# Changing a nanobody against a bacterial C2H2-type domain-containing protein

The nanobody covers a surface where aromatic side chains lie among acidic groups, a lysine and exposed backbone. This surface belongs to the target, a bacterial C2H2-type domain-containing protein. All structures and effects on binding described here are computed, not measured.

Target sequence: MYKCPVCGYKGLEAPPYESGSPSFEICPSCGTEFGYDDAETDHATLRHVWIEAGAKWWSSSTCPPPGWNPYEQLREAKLPSN

Starting nanobody: QVQLVESGGGLVQTGGSLRLSCAASGRTDIIRTMGWFRQAPGKEREFVSSINWDDGSTFYANSVKGRFTISRDNAKNTVYLQMNSLKAEDTAVYYCAASKFNYSPGFGYVVKLYWGQGTQVTVSS

The two are predicted to dock like this:
């Protein structure tokens, strides 16, 4: 399992990038599709947009892990929450 | 991967009403926000209205508050813009837009959007 560089979610199935190649995986927490959404927008900007929109669980087909808190997720990943 | 098709544009007199529709197809499961922009001749494209999928929150540009209403069809991937009390300054090409992210009024559109081809609205005196 791999960490999302945008929101700190730890359950990615692939590394976002491997040898410069994007995974095209969509993080279920923040909705970032690696190779598409981050092609022209950096991860810090995508994080800011997600937080300002309420840091909501993005996926409609999966549930957040039990006890999921987006601000705890950011803190544990040492990512800014503001 | 997301296609947006607008309809409902046309010619209307000042004070009249029009209802625009935008139907989404393709990867509609990724859509979290839909909305409307407009572009008048010689002007930059400007935000008109948006609606968030998750909680139904709506946002409006100050120039259209109280006159325009955005709504969605719960059974379809379709949004509507009811435009009442139309003025000459509302004349523009109206574009449907969609995002995989929720918006707040303070963000603008710093991330990629999906765009329709536009529908002309002309308000004559």
């Amino acid at each position: 399992m791999y960490k999302c560089p945008v929101c700190g979610y730890k359950g990615l199935e692939a590394p976002p990038y491997e040898s410069g190649s994007p995974s095209f995986e969509i993080c279920p927490s923040c909705g970032t599709e690696f190779g598409y959404d981050d092609a022209e927008t950096d991860h810090a900007t995508l994080r800011h947009v997600w937080i300002e929109a309420g840091a909501k669980w993005w996926s409609s087909s999966t549930c957040p892990p039990p006890g999921w808190n987006p601000y705890e997720q950011l803190r544990e990943a040492k990512l800014p929450s503001n | 991967q997301v296609q947006l098709v607008e309809s409902g544009g046309g010619l209307v007199q000042t004070g009249g009403s029009l209802r625009l529709s935008c139907a989404a197809s393709g990867r509609t499961d990724i859509i979290r926000t839909m909305g409307w922009f407009r572009q008048a001749p010689g002007k930059e494209r400007e935000f008109v209205s948006s609606i968030n999928w998750d909680d139904g929150s709506t946002f409006y540009a100050n120039s259209v508050k109280g006159r325009f209403t955005i709504s969605r069809d719960n059974a379809k991937n379709t949004v509507y813009l009811q435009m009442n009390s139309l003025k000459a300054e509302d004349t523009a090409v109206y574009y449907c837009a969609a995002s995989k992210f929720n918006y707040s009024p303070g963000f603008g559109y710093v991330v990629k959007l999906y765009w329709g081809q536009g529908t002309q609205v002309t308000v004559s005196s």

Numbering runs sequentially along each chain, without an antibody scheme. At the start, the nanobody's CDR1 loop meets target E33 and W58, and CDR2 forms salt bridges with target K56. CDR3 reaches target G31, E33, Y36, D37 and W58.

## F107->Y

Binder F107, in CDR3, has no steady contact with the target. What happens when it gains a hydroxyl and becomes tyrosine?

The design scores about level with the start, and the change is not kept. Y107 lies against target H48, V49 and E52, but the added contact evidently brings no net predicted gain.

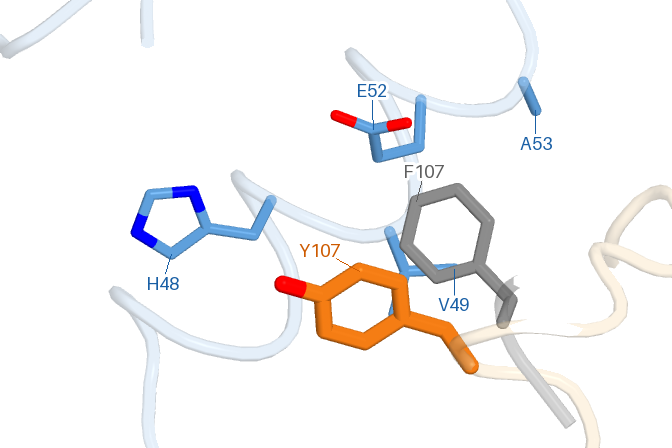
F107->Y, with the old side chain in gray, the new one in orange, and target H48, V49, E52 and A53 in blue. Throughout, dashed lines are the polar contacts of just the one model drawn; only those that persist from model to model count as bonds in the text.

## F101->L

In CDR3, binder F101 rests against target G31 and D37. How does leucine fare in its place?

The calculation disfavors it, so F101 stays. The model finds no reliable placement for this nanobody, leaving no contacts to compare. Leucine is also hydrophobic, but it may be a poor substitute for a flat ring lying over a glycine.

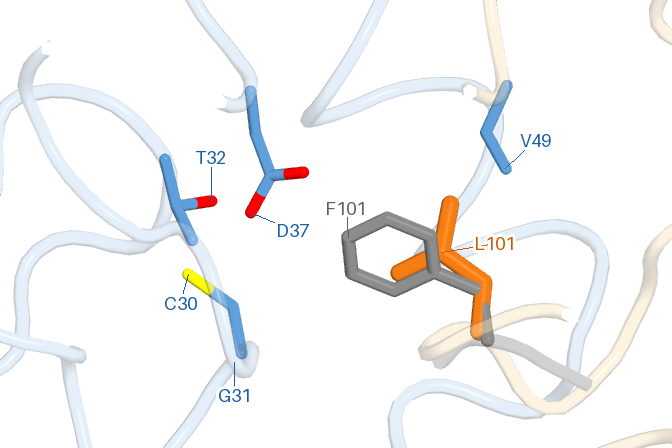
F101->L beside target C30, G31, T32, D37 and V49.

## L113->P

Binder L113, late in CDR3, makes no lasting target contact. What does proline do here?

The predicted effect is positive, and this becomes the best design so far. The nanobody shifts, and the P113 backbone hydrogen-bonds to target Y36. Binder K100 now touches target I26, binder F101 reaches target W58, and binder Y114 hydrogen-bonds to target E33.

In exchange, binder R27 and D54 lose their salt bridges to target E33 and K56, and K100 loses its bond to the target G31 backbone. Proline restricts backbone rotation, so it may hold the loop in a shape that suits this surface.

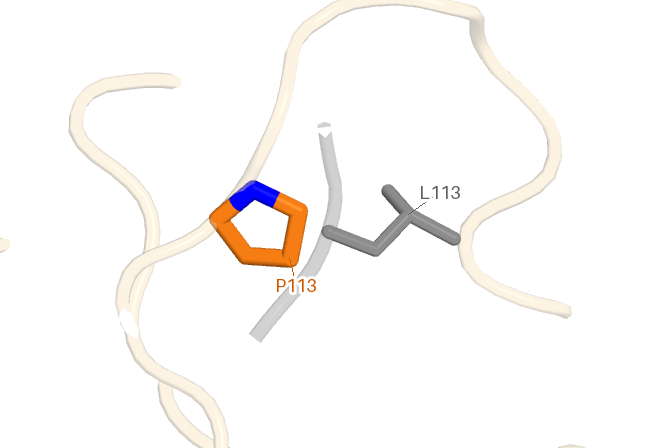
L113->P, with no target residue near enough to be drawn.

## Y114->P

Next along CDR3, binder Y114 hydrogen-bonds to target E33 and leans on target Y36. What if it also becomes proline?

This design scores below the best so far and is set aside. P114 holds no steady contact, and the nanobody moves. Binder Q1 meets target Y36 and binder R27 regains target E33, but binder K100 loses its own salt bridge to E33. The new contacts apparently cannot make up for this and for the missing tyrosine.

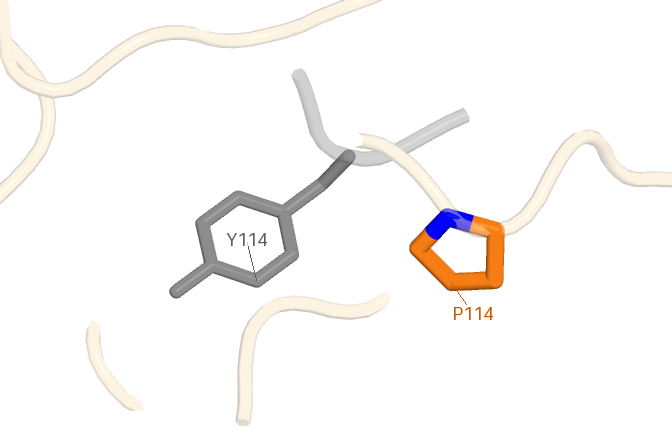
Y114->P, with the old binder laid onto the new pose and no target residue in range.

## K112->R

Binder K112, in CDR3, lies against target Y36. Does it matter if arginine carries the positive charge instead?

Arginine is expected to help, and it joins P113 in the best design so far. R112 lies against the same tyrosine, so the contacts do not explain the gain. Its flat guanidinium group may suit an aromatic neighbor better than lysine's tip does.

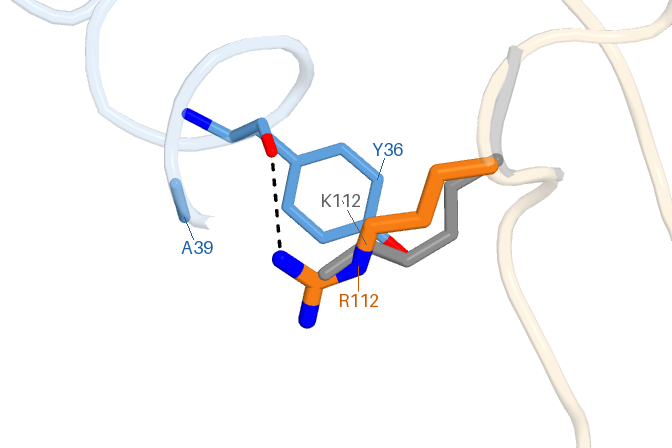
K112->R near target Y36 and A39.

## S99->G

Binder S99, in CDR3, has no stable partner on the target. What follows from trimming it to glycine?

By the model, the nanobody is much less likely to bind, and serine is retained. G99 has no partner either, while neighboring K100 loses contact with target I26. Glycine may loosen the backbone that positions this lysine.

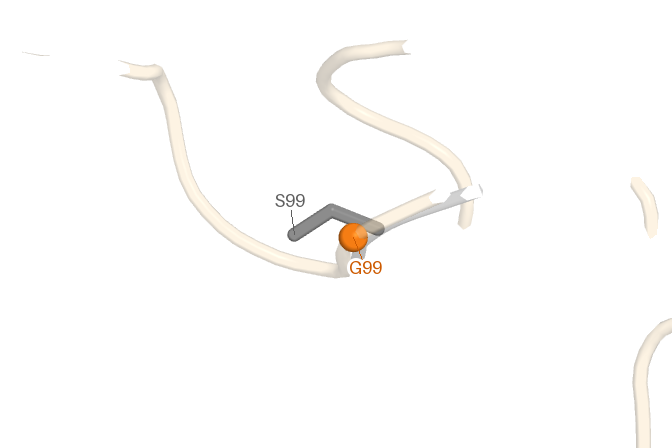
S99->G, with no target residue close enough to show.

## F101->Q

The ring of binder F101 now sits against target G31 and W58. How does a polar glutamine compare?

Its predicted effect is negative, and the change is dropped. Q101 hydrogen-bonds to the backbone of target C30 but gives up the ring's packing. A bond that competes with water is probably worth less here than a fitted nonpolar surface.

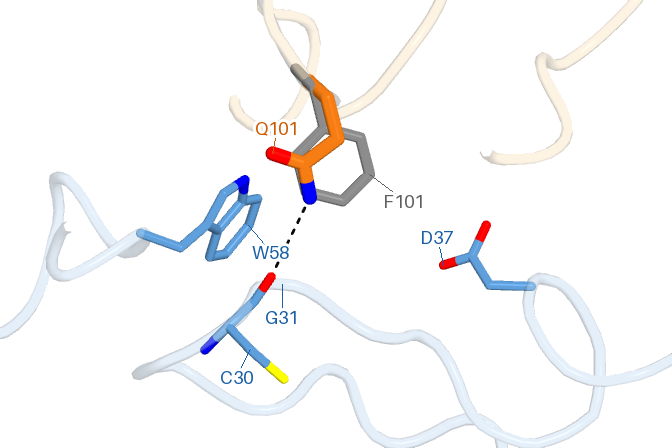
F101->Q among target C30, G31, D37 and W58.

## P113->I

Binder P113 hydrogen-bonds through its backbone to target Y36. What is the effect of a branched isoleucine?

The calculation strongly disfavors it, so proline remains. I113 has no steady contact, binder Q1 loses contacts with target F24 and E33, and binder K100 leaves target I26. Some starting contacts return, including the salt bridge from binder R27 to target E33. This suggests that proline's constraint matters more than hydrophobic bulk.

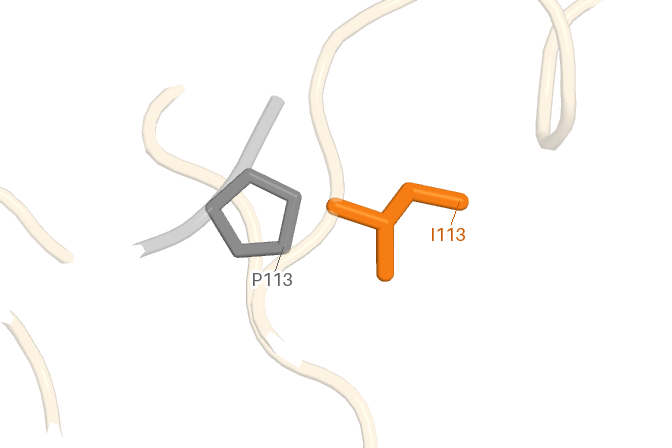
P113->I, with no target residue within drawing range.

## P113->G

Binder P113 bonds to target Y36 through its backbone alone. How does glycine, which has no side chain, perform there?

It scores far below the best design so far and is not adopted. G113 keeps the bond and binder F107 reaches target E52, but binder Q1 lets go of target F24 and E33. The backbone bond alone therefore seems insufficient, and proline's stiffness is the likelier asset.

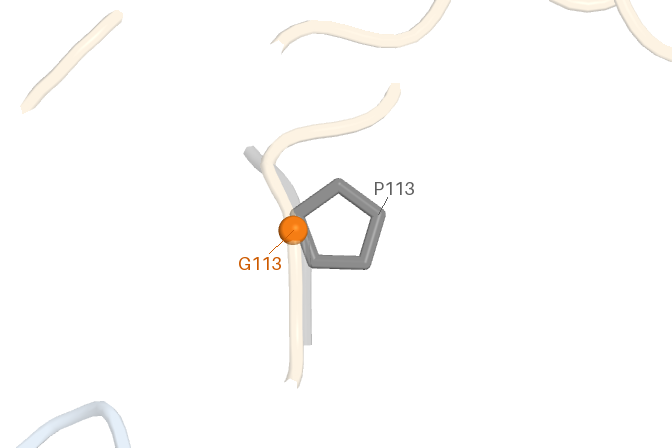
P113->G, with no target residue near enough to appear.

## Y114->M

Binder Y114 touches target Y36 and hydrogen-bonds to target E33. What happens with flexible methionine?

The change is expected to hurt, and tyrosine stays. M114 makes no lasting contact. The nanobody shifts, restoring the salt bridge from binder D54 to target K56 while separating binder Q1 from target F24 and E33. As with proline, the likely cost is losing a side chain that both packs and hydrogen-bonds.

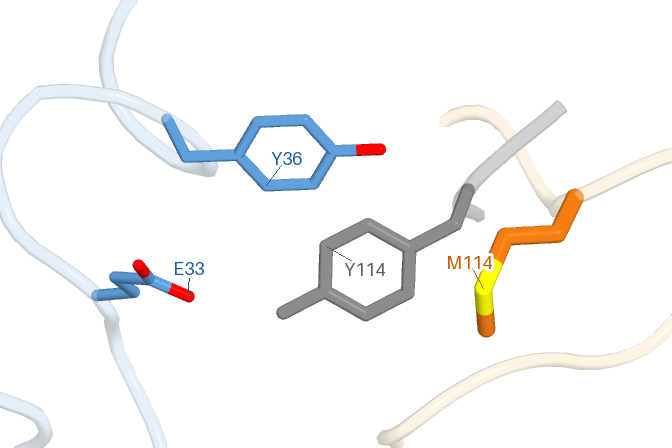
Y114->M beside target E33 and Y36.

## F101->V

Binder F101 spans target G31 and W58. What does the smaller valine do in that space?

The predicted effect is strongly negative, so F101 is kept. V101 has no steady contact, and adjacent K100 loses target I26. Valine is probably too short, and its branching close to the backbone may also disturb the loop.

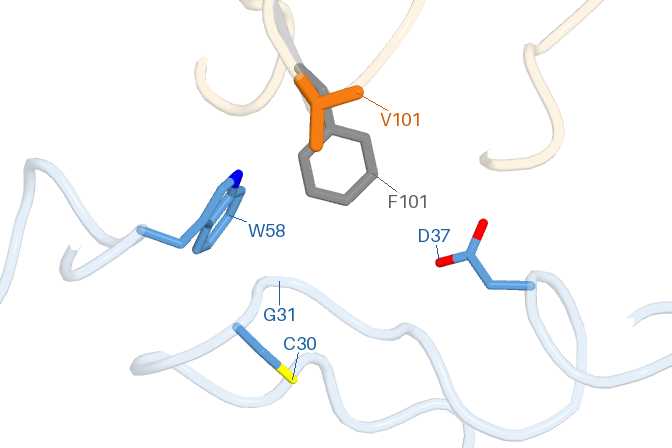
F101->V with target C30, G31, D37 and W58.

## R32->W

In CDR1, binder R32 rests on target W58 and hydrogen-bonds to its backbone. How does tryptophan fare there?

The model rates this design less likely to bind, and arginine remains. W32 does not settle against the target. Its rigid ring probably cannot reproduce the way arginine lies along W58 while reaching the backbone.

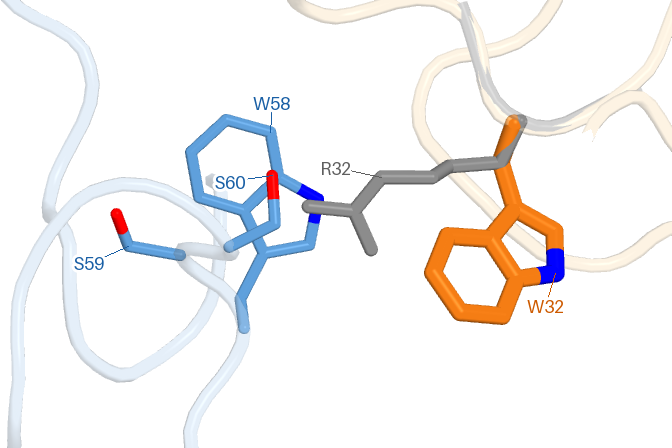
R32->W near target W58, S59 and S60.

## F101->Y

Binder F101 contacts target G31 and W58 with an unsubstituted ring. What does tyrosine's hydroxyl change?

This design is strongly disfavored by the calculation and is discarded. Y101 still touches target W58 and hydrogen-bonds to the backbones of target C30 and G31, but no longer packs against G31. The hydroxyl may displace the ring or be costly to bury, although the contacts do not explain so large a penalty.

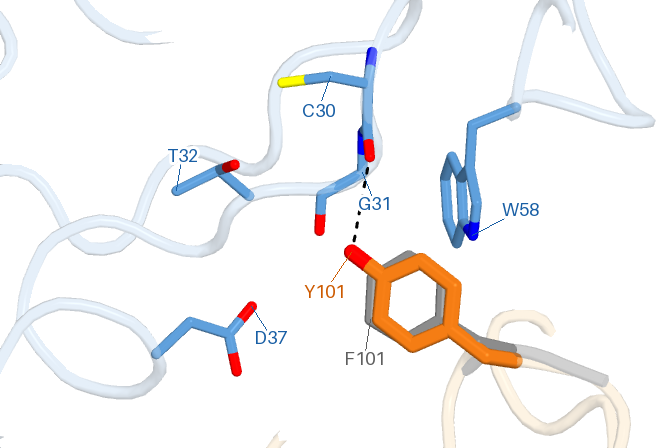
F101->Y among target C30, G31, T32, D37 and W58.

## Y103->I

Binder Y103, in CDR3, lies against V49 and A53 on a target helix. How does isoleucine suit this nonpolar patch?

It scores below tyrosine, which stays. I103 has no stable contact with the target, perhaps because the shorter side chain cannot reach the helix.

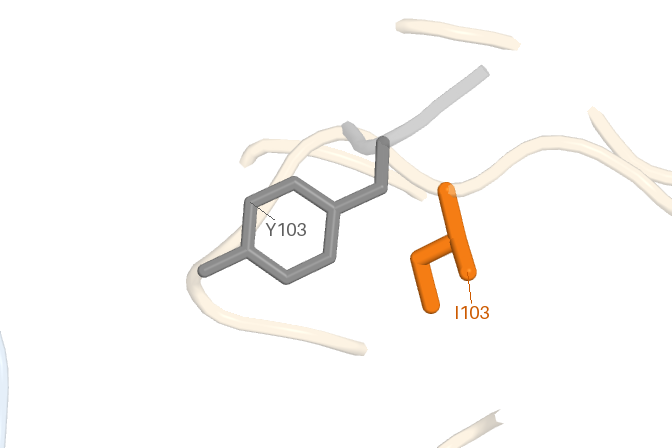
Y103->I, with the old binder laid onto the new pose and no target residue close enough to draw.

## K100->N

Binder K100, in CDR3, forms salt bridges with target E33 and D37, lies against target I26 and W58, and makes a backbone hydrogen bond to W58. What if it becomes asparagine?

The change is expected to hurt badly and is not kept. The model cannot place this nanobody with confidence. Short, neutral asparagine presumably lacks both the charge for the acidic pair and the hydrocarbon length for packing.

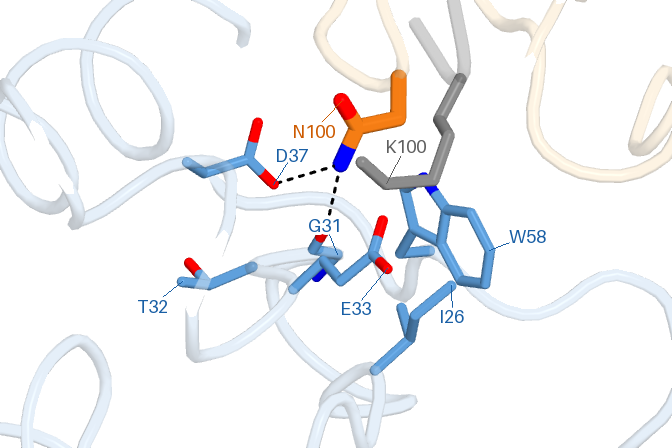
K100->N with target I26, G31, T32, E33, D37 and W58.

## W53->L

Binder W53, in CDR2, has no steady target contact. What comes of replacing it with leucine?

The design scores far above the best so far and takes its place. L53 has no steady contact either, but binder R32 gains a hydrogen bond to target S60, and binder V111 meets target T41. Removing bulk may let the loops settle differently, though the contacts offer only this indirect explanation.

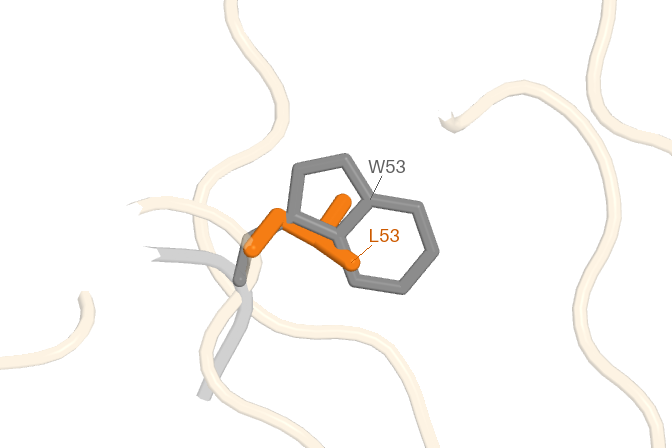
W53->L, with no target residue close enough to be drawn.

## W53->L/K112->R/L113->P

The best design overall carries W53->L/K112->R/L113->P. It scores far above the start, and its interface is predicted with confidence.

Final nanobody: QVQLVESGGGLVQTGGSLRLSCAASGRTDIIRTMGWFRQAPGKEREFVSSINLDDGSTFYANSVKGRFTISRDNAKNTVYLQMNSLKAEDTAVYYCAASKFNYSPGFGYVVRPYWGQGTQVTVSS

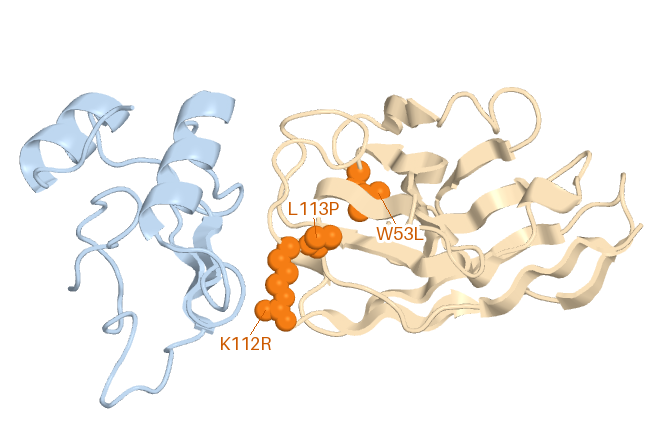
The final complex, with the target in pale blue, the binder in pale orange and the side chains of W53->L/K112->R/L113->P as orange spheres.

## What this target wants from a binder

The predictions favor an interface carried by CDR3. At binder position 100, they favor a long, positive side chain that pairs with target E33 and D37 while lying against I26 and W58. At 101, phenylalanine on target G31 and W58 is preferred to every smaller or more polar replacement tried.

Around target Y36, the model favors arginine at binder 112, a rigid proline at 113, and a tyrosine at 114 that also bonds to target E33. It also prefers tyrosine at binder 103 against the target helix, and arginine at 32 near target W58 and S60. Away from direct contact, it prefers leucine to tryptophan at binder 53.

The calculations argue against glycine at binder 99 or 113, against removing the rings at 101, 103 or 114, and against a short, neutral residue at 100. They also disfavor trading the fitted packing of binder F101 for extra hydrogen bonds.